# Substitutions in an antibody Fv modelled against a Klebsiella penicillin-binding protein

The surface covered by the binder is a set of β-strands and adjoining loops, where charged side chains lie among aromatic and aliphatic ones. It belongs to a membrane carboxypeptidase (penicillin-binding protein) of Klebsiella pneumoniae, of which the sequence here may be a single domain. All structures are computed, and every statement about binding is a prediction drawn from a modelled interface, with nothing measured.

Target: MVSHHYGTQTVNRGAVLPGMLVKHRESTWTASANKRGRLYLHRGIERTYTTDLLVEVFLNGRGDALNVRKS

Starting Fv: VH: EVQLVESGGGLVQPGGSLRLSCAASGFSLSDYSIHWVRQAPGKGLEWVASIEPDIGLTSYADSVKGRFTISADTSKNTAYLQMNSLRAEDTAVYYCARVNLYPYSPGIFIQYIVYWGQGTLVTVSS VL: DIQMTQSPSSLSASVGDRVTITCRASQSIGNYLAWYQQKPGKAPKLLIYSASNLQSGVPSRFSGSRSGTDFTLTISSLQPEDFATYYCQQLSSYSDEQTFGQGTKVEIK

Predicted starting complex, target first:
Amino acid sequence: MVSHHYGTQTVNRGAVLPGMLVKHRESTWTASANKRGRLYLHRGIERTYTTDLLVEVFLNGRGDALNVRKS
Amino acid sequence: EVQLVESGGGLVQPGGSLRLSCAASGFSLSDYSIHWVRQAPGKGLEWVASIEPDIGLTSYADSVKGRFTISADTSKNTAYLQMNSLRAEDTAVYYCARVNLYPYSPGIFIQYIVYWGQGTLVTVSS
Amino acid sequence: DIQMTQSPSSLSASVGDRVTITCRASQSIGNYLAWYQQKPGKAPKLLIYSASNLQSGVPSRFSGSRSGTDFTLTISSLQPEDFATYYCQQLSSYSDEQTFGQGTKVEIK
Repeated sequence: MVSHHYGTQTVNRGAVLPGMLVKHRESTWTASANKRGRLYLHRGIERTYTTDLLVEVFLNGRGDALNVRKS
Repeated sequence: EVQLVESGGGLVQPGGSLRLSCAASGFSLSDYSIHWVRQAPGKGLEWVASIEPDIGLTSYADSVKGRFTISADTSKNTAYLQMNSLRAEDTAVYYCARVNLYPYSPGIFIQYIVYWGQGTLVTVSS
Repeated sequence: DIQMTQSPSSLSASVGDRVTITCRASQSIGNYLAWYQQKPGKAPKLLIYSASNLQSGVPSRFSGSRSGTDFTLTISSLQPEDFATYYCQQLSSYSDEQTFGQGTKVEIK
């Protein structure tokens, strides 16, 4: 059976690295930068940010934070 | 003043390689998405690739995927397009371009291409 | 993939004419569409963003509209500097690809 069971993990905003996938307002966003208390997020041509102290990040099939930037 | 200057175009044989450069001035490359758009002689615009330099996130048109690589060197404020396995249909003027951010809805901004370089011609011919 | 079908491919018009150019998306793209003008030997110039918003510095005779997946660029009274080729571009948040229409050449009659 499937090795692709994914979930989310709640982490402090400060632990989010560029390239992580973040669940924000019921949508998936990619983290771009984390500065001055703001976590900047993008999705295609869309840009936003969050100041929430706790954020949800998506996990890969090994249960680690998924990061589209890391090879 | 925002400027983008392409270079590295020229004549190359099919199967060859060429690297295009896009020198940026008047802004930091790390702050904006950079796009490559090409135009074959007498034809329309074709999107090729994009990069978000702050996280290195890249996207490619299906027609170039696996053959072309977009990259950026923020210390030189320069973006690149490495073109391998070139084909006659890759013959075009290649533009590099930068976006601006525009409000779309509360808290959400959209990127649209605004600044374009002058283009550099790539000719793939025997 | 989202296909953009632009029509007409070319048109001839006189100064003062009302000109209408259409792009149709193969699926819903919301308002994620831009219009560009390109003159021979020059890079494109953004006219309209998000389907209907006029870019700074663009004359008010240019306007954009949307009906479903059909998008329209209108020039209310064509001027000599408006003879050019016009392109739409889709920028859907559901796809990494950004697709241009094939272009509409506006020529002097």

Binder residues carry H: or L: for the heavy or light chain, numbered sequentially along each, and target residues have no prefix. Each variant is built from and compared with the working design, the best one so far.

## 1. H:I55V, H:Y112G and L:L91F

With H:I55V, H:Y112G and L:L91F, the modelled complex seems far more loosely bound. In the starting design, H:I55 of CDR-H2 rests against S32 and hydrogen-bonds to R69 through backbone, while L:L91 of CDR-L3 and, marginally, H:Y112 of CDR-H3 meet I45. The variant cannot be placed reliably, so no single substitution can be blamed.

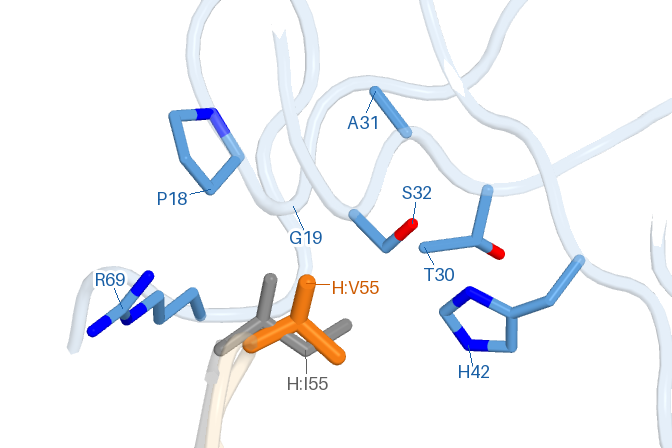
H:I55V near S32 and R69, laid onto the earlier pose, with the old side chain gray, the new one orange and target residues blue. The close-ups each come from a single predicted structure, whose polar contacts are dashed; the text goes by what most predictions agree on, which may be fewer bonds.

## 2. H:I108T, H:F109W and H:Q111G

The variant carrying H:I108T, H:F109W and H:Q111G, all in CDR-H3, is predicted to lose affinity. H:I108 lies against W29 and E46, H:F109 pairs its backbone with R47, and H:Q111 bonds to both I45 and R47. No dependable pose emerges, but glycine removes a side chain that engages R47 and may slacken the loop.

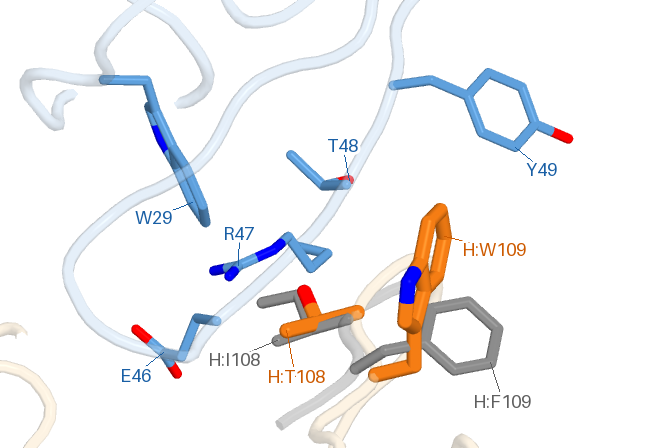
H:F109W and H:I108T beside W29, E46, R47, T48 and Y49.

## 3. H:S33N, H:I108M and L:Y32M

For H:S33N, H:I108M and L:Y32M, the model expects binding to fall sharply. Besides the contacts of H:I108, two hydrogen bonds are at stake: H:S33 (CDR-H1) to R47, and L:Y32 (CDR-L1) to E46. Methionine cannot replace the tyrosine hydroxyl, a plausible cost, although the variant's placement is too uncertain to confirm it.

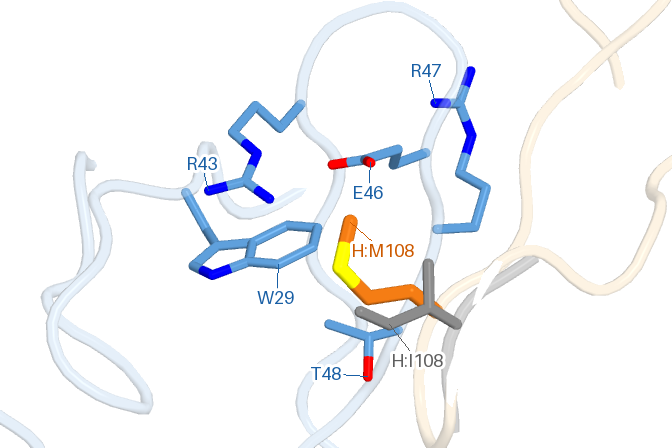
H:I108M laid onto the earlier pose, near W29 and E46.

## 4. L:L91F

On this prediction, L:L91F alone would make binding essentially no different. Leucine and phenylalanine both sit against I45, so either hydrophobic shape appears to serve. This points toward the heavy-chain substitutions as the problem in variant 1. The starting sequence remains the working design.

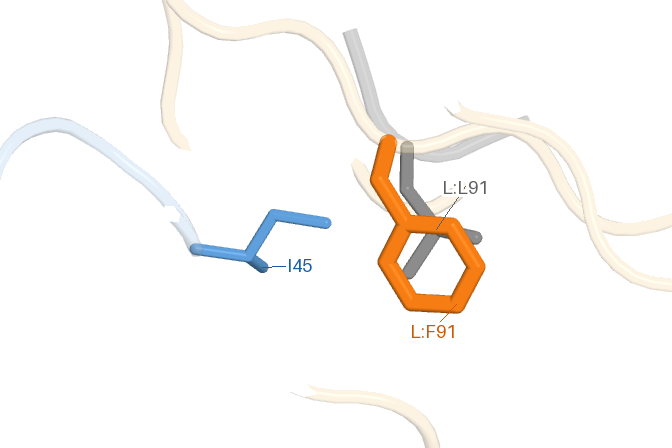
L:L91F beside I45.

## 5. L:Y32D, L:L91Y and L:S93I

The binder is altered by L:Y32D, L:L91Y and L:S93I, and its predicted grip is greatly loosened. Originally L:Y32 bonds to E46, L:L91 covers I45, and L:S93 of CDR-L3 grazes R43 and E46. The new arrangement is unresolved, but an aspartate facing E46 would replace a hydrogen bond with probable repulsion.

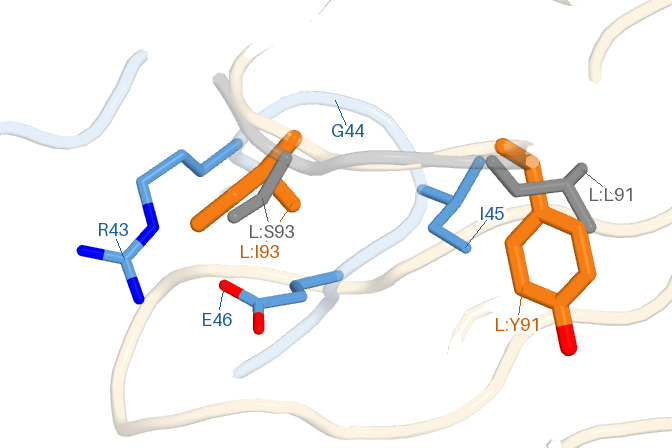
L:S93I and L:L91Y laid onto the earlier pose, near R43, G44, I45 and E46.

## 6. H:D54E

Per the model, binding after H:D54E moves neither up nor down appreciably. The CDR-H2 aspartate only brushes A33, whereas the longer glutamate forms a salt bridge with K35. The cost of desolvating both charges may cancel the attraction, and the substitution is not retained.

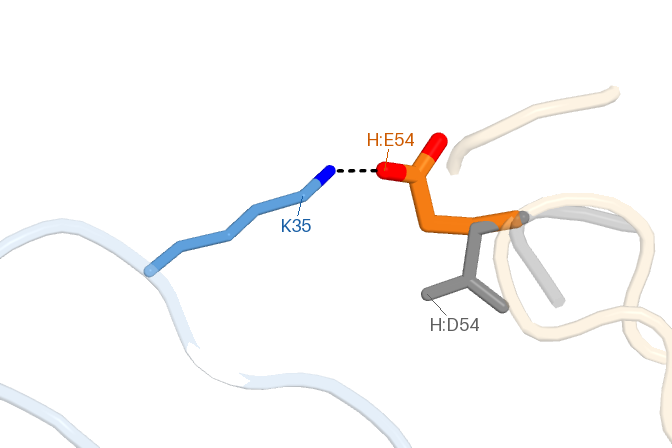
H:D54E beside K35, with the old binder laid onto the new pose.

## 7. H:I110D

With H:I110D, the predicted complex seems more loosely bound. The CDR-H3 isoleucine lies against I45 and E46. The variant has no trustworthy pose, but a carboxylate between a hydrophobic side chain and another acid is probably both poorly solvated and repelled.

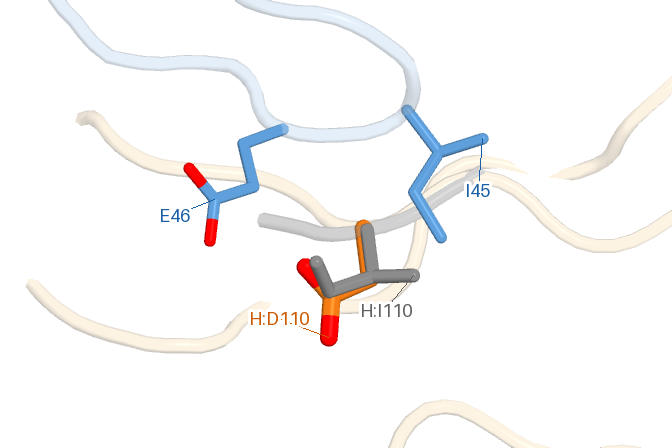
H:I110D laid onto the earlier pose, beside I45 and E46.

## 8. H:I55M, L:S93I and L:Q98R

The variant with H:I55M, L:S93I and L:Q98R gains predicted affinity and becomes the working design. H:M55 preserves the contacts with S32 and R69. In CDR-L3, L:I93 now skims G44 and I45, and L:R98 is as marginal to I45 as the glutamine was. The clearer changes lie elsewhere: L:D96 forms a salt bridge with R47, and the L:Y32 ring shifts from E46 to I45. The benefit may therefore be indirect, and cannot be assigned to one substitution.

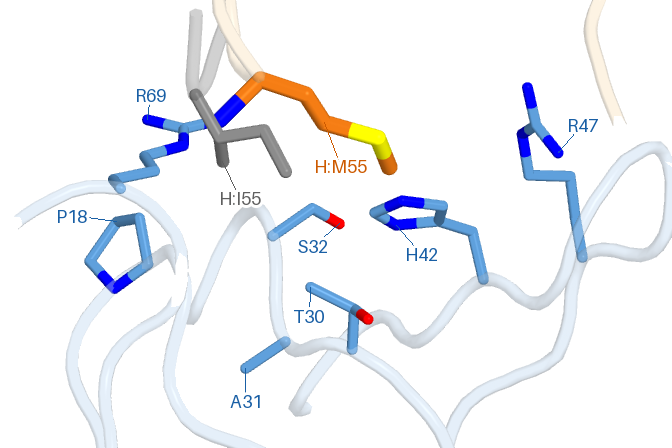
H:I55M near S32, H42 and R69.

## 9. H:G107M, L:S95G and L:R98N

For H:G107M, L:S95G and L:R98N, the model expects binding to fall steeply. H:G107 of CDR-H3 makes a backbone hydrogen bond to T48, while L:S95 and L:R98 sit at the fringe of I45. These modest contacts do not explain the loss, and the variant cannot be docked with confidence.

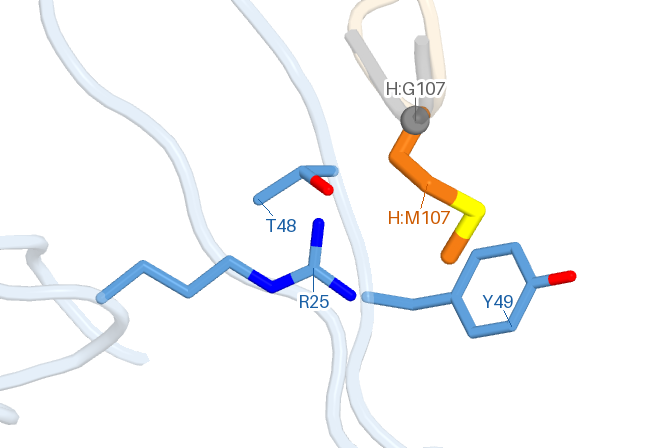
H:G107M near R25, T48 and Y49.

## 10. H:D54E, H:P106N and L:Y32R

On this prediction, H:D54E, H:P106N and L:Y32R would leave binding about the same. H:E54 turns a glancing contact into salt bridges with K35 and R36, and H:N106 in CDR-H3 keeps the proline's backbone bond to R25. L:R32 pairs with E46, but gives up I45 and approaches the like-charged R43, while the L:D96 bridge to R47 disappears. Gains and losses plausibly cancel, and the working design stands.

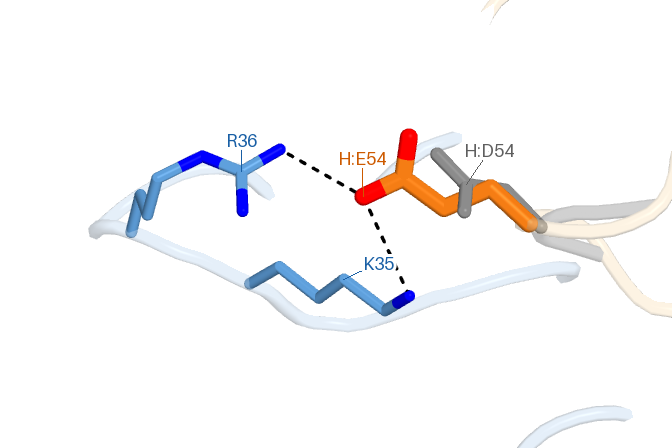
H:D54E beside K35 and R36, with the old binder laid onto the new pose.

## 11. H:M55Q, H:L57H and L:I93E

Once the binder is altered by H:M55Q, H:L57H and L:I93E, its modelled grip is loosened severely. All three exchange a nonpolar side chain for a polar one: H:M55 at S32, its CDR-H2 neighbour H:L57 at H42, and L:I93 near G44 and I45. Lost hydrophobic contact is a reasonable inference, though no firm pose supports it.

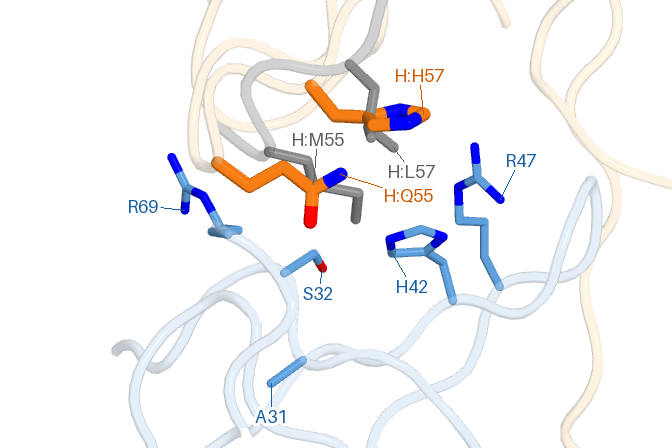
H:M55Q and H:L57H near S32, H42 and R69.

## 12. H:Q111R, L:L91E and L:D96S

Per the model, binding after H:Q111R, L:L91E and L:D96S moves far downward. The pose is uncertain, but each substitution has a likely cost. An arginine replaces the glutamine bonded to R47, an acid replaces the leucine against I45, and serine cannot maintain the L:D96 salt bridge to R47.

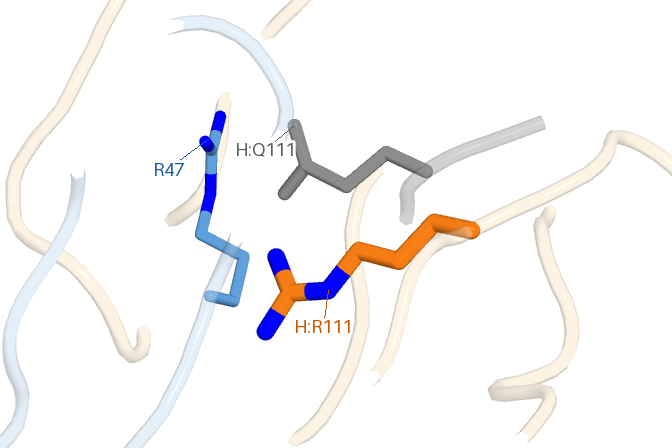
H:Q111R beside R47.

## 13. H:G107N, H:I108T and H:F109W

With H:G107N, H:I108T and H:F109W, the computed complex seems more tightly bound, and all three enter the working design. H:N107 keeps the bond to T48 and adds backbone pairing, a further hydrogen bond and close contact with Y49. H:T108 leaves W29 and E46 but hydrogen-bonds to T48. H:W109 retains the backbone bond with R47 and spreads its larger ring across Y40, R47, T48 and Y49. Elsewhere, H:D54 gains a backbone bond to K35, while L:D96 loses its bridge.

CDR-H3 thus appears to extend its pairing along the target strand. Two of these substitutions also occur in variant 2, which suggests that H:Q111G is harmful there or that they need H:N107, although the backgrounds differ.

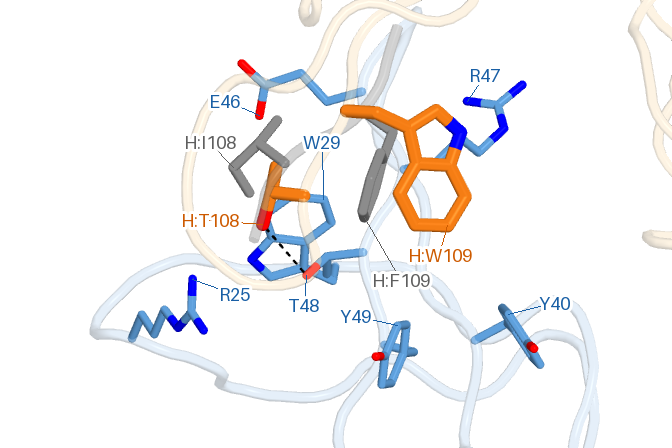
H:F109W and H:I108T among Y40, R47, T48 and Y49.

## 14. H:D54H, H:Y104I and H:T108E

The variant bearing H:D54H, H:Y104I and H:T108E is expected to lose much of its affinity. Histidine lacks the negative charge with which H:D54 now holds K35, isoleucine removes the H:Y104 ring of CDR-H3 from E46, and glutamate replaces the hydroxyl suited to T48. Without a reliable pose, these possible costs cannot be separated.

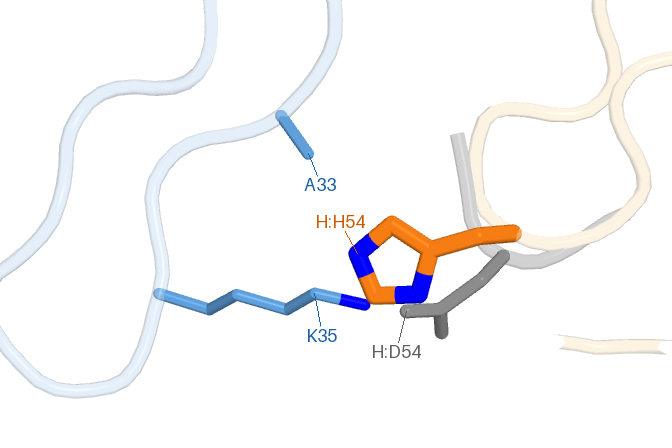
H:D54H laid onto the earlier pose, near A33 and K35.

## 15. H:M55V, H:N107G and H:Q111E

For H:M55V, H:N107G and H:Q111E, the model expects binding to fall markedly. The shorter H:V55 keeps S32 and bonds to R69 but no longer reaches A33 or Y40, and H:G107 forfeits every contact with Y49. H:E111 forms a salt bridge with R47, yet H:E52 of CDR-H2 loses its own, so the two acids may compete for one arginine. H:D54 also loses its backbone bond to K35.

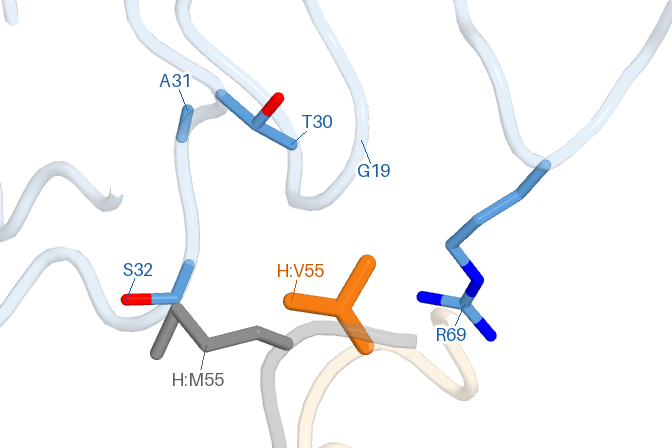
H:M55V near S32 and R69, with the old binder laid onto the new pose.

## 16. H:I110S

On this prediction, H:I110S would make binding stronger, and it is carried forward. Serine keeps the contact with I45 and drops that with E46. A small neutral side chain may relieve crowding or let the glutamate stay solvated. The loss with aspartate in variant 7 therefore probably reflects charge more than missing bulk.

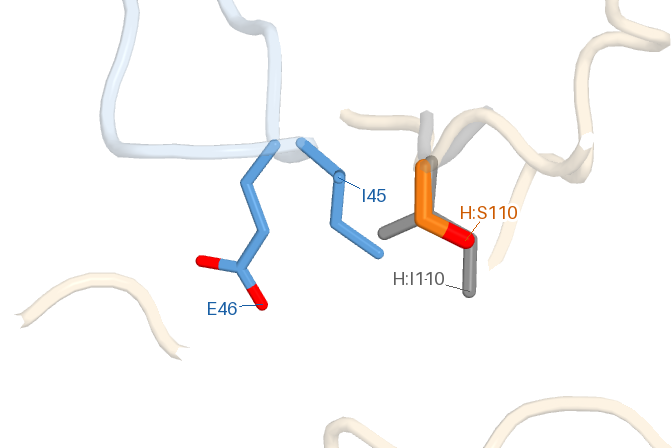
H:I110S beside I45 and E46.

## The resulting design and the target's preferences

Variant 16 is the best design overall, with a confidently modelled interface and far stronger predicted binding than the start. It carries H:I55M, H:G107N, H:I108T, H:F109W, H:I110S, L:S93I and L:Q98R.

Final Fv: VH: EVQLVESGGGLVQPGGSLRLSCAASGFSLSDYSIHWVRQAPGKGLEWVASIEPDMGLTSYADSVKGRFTISADTSKNTAYLQMNSLRAEDTAVYYCARVNLYPYSPNTWSQYIVYWGQGTLVTVSS VL: DIQMTQSPSSLSASVGDRVTITCRASQSIGNYLAWYQQKPGKAPKLLIYSASNLQSGVPSRFSGSRSGTDFTLTISSLQPEDFATYYCQQLSIYSDERTFGQGTKVEIK

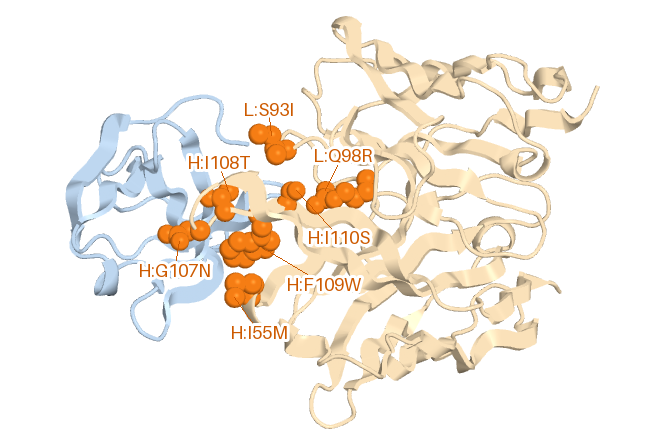
The final complex, with the target pale blue, the binder pale orange and side chains that differ from the start as orange spheres.

The predictions favor a CDR-H3 that follows the target from I45 to Y49, anchored by backbone hydrogen bonds from H:107, H:109 and H:111. The preferred side chains, the first three tested as a group, are asparagine at H:107 for Y49, threonine at H:108 for T48, a large aromatic at H:109 for Y40 and Y49, a small neutral residue at H:110, and glutamine at H:111.

Around this core, the favored design pairs H:E52 with R47 and H:D54 with K35, places nonpolar side chains at H:55 and H:57 over S32, Y40 and H42, covers I45 with a hydrophobic L:91, and offers E46 hydrogen bonds from L:Y32 and H:Y104. The predictions argue against an acid at H:110 and, less directly, against acids at L:32 or L:91, a charge of either sign at H:111, and shortened or polar residues at H:55. An added salt bridge does not by itself promise better predicted binding.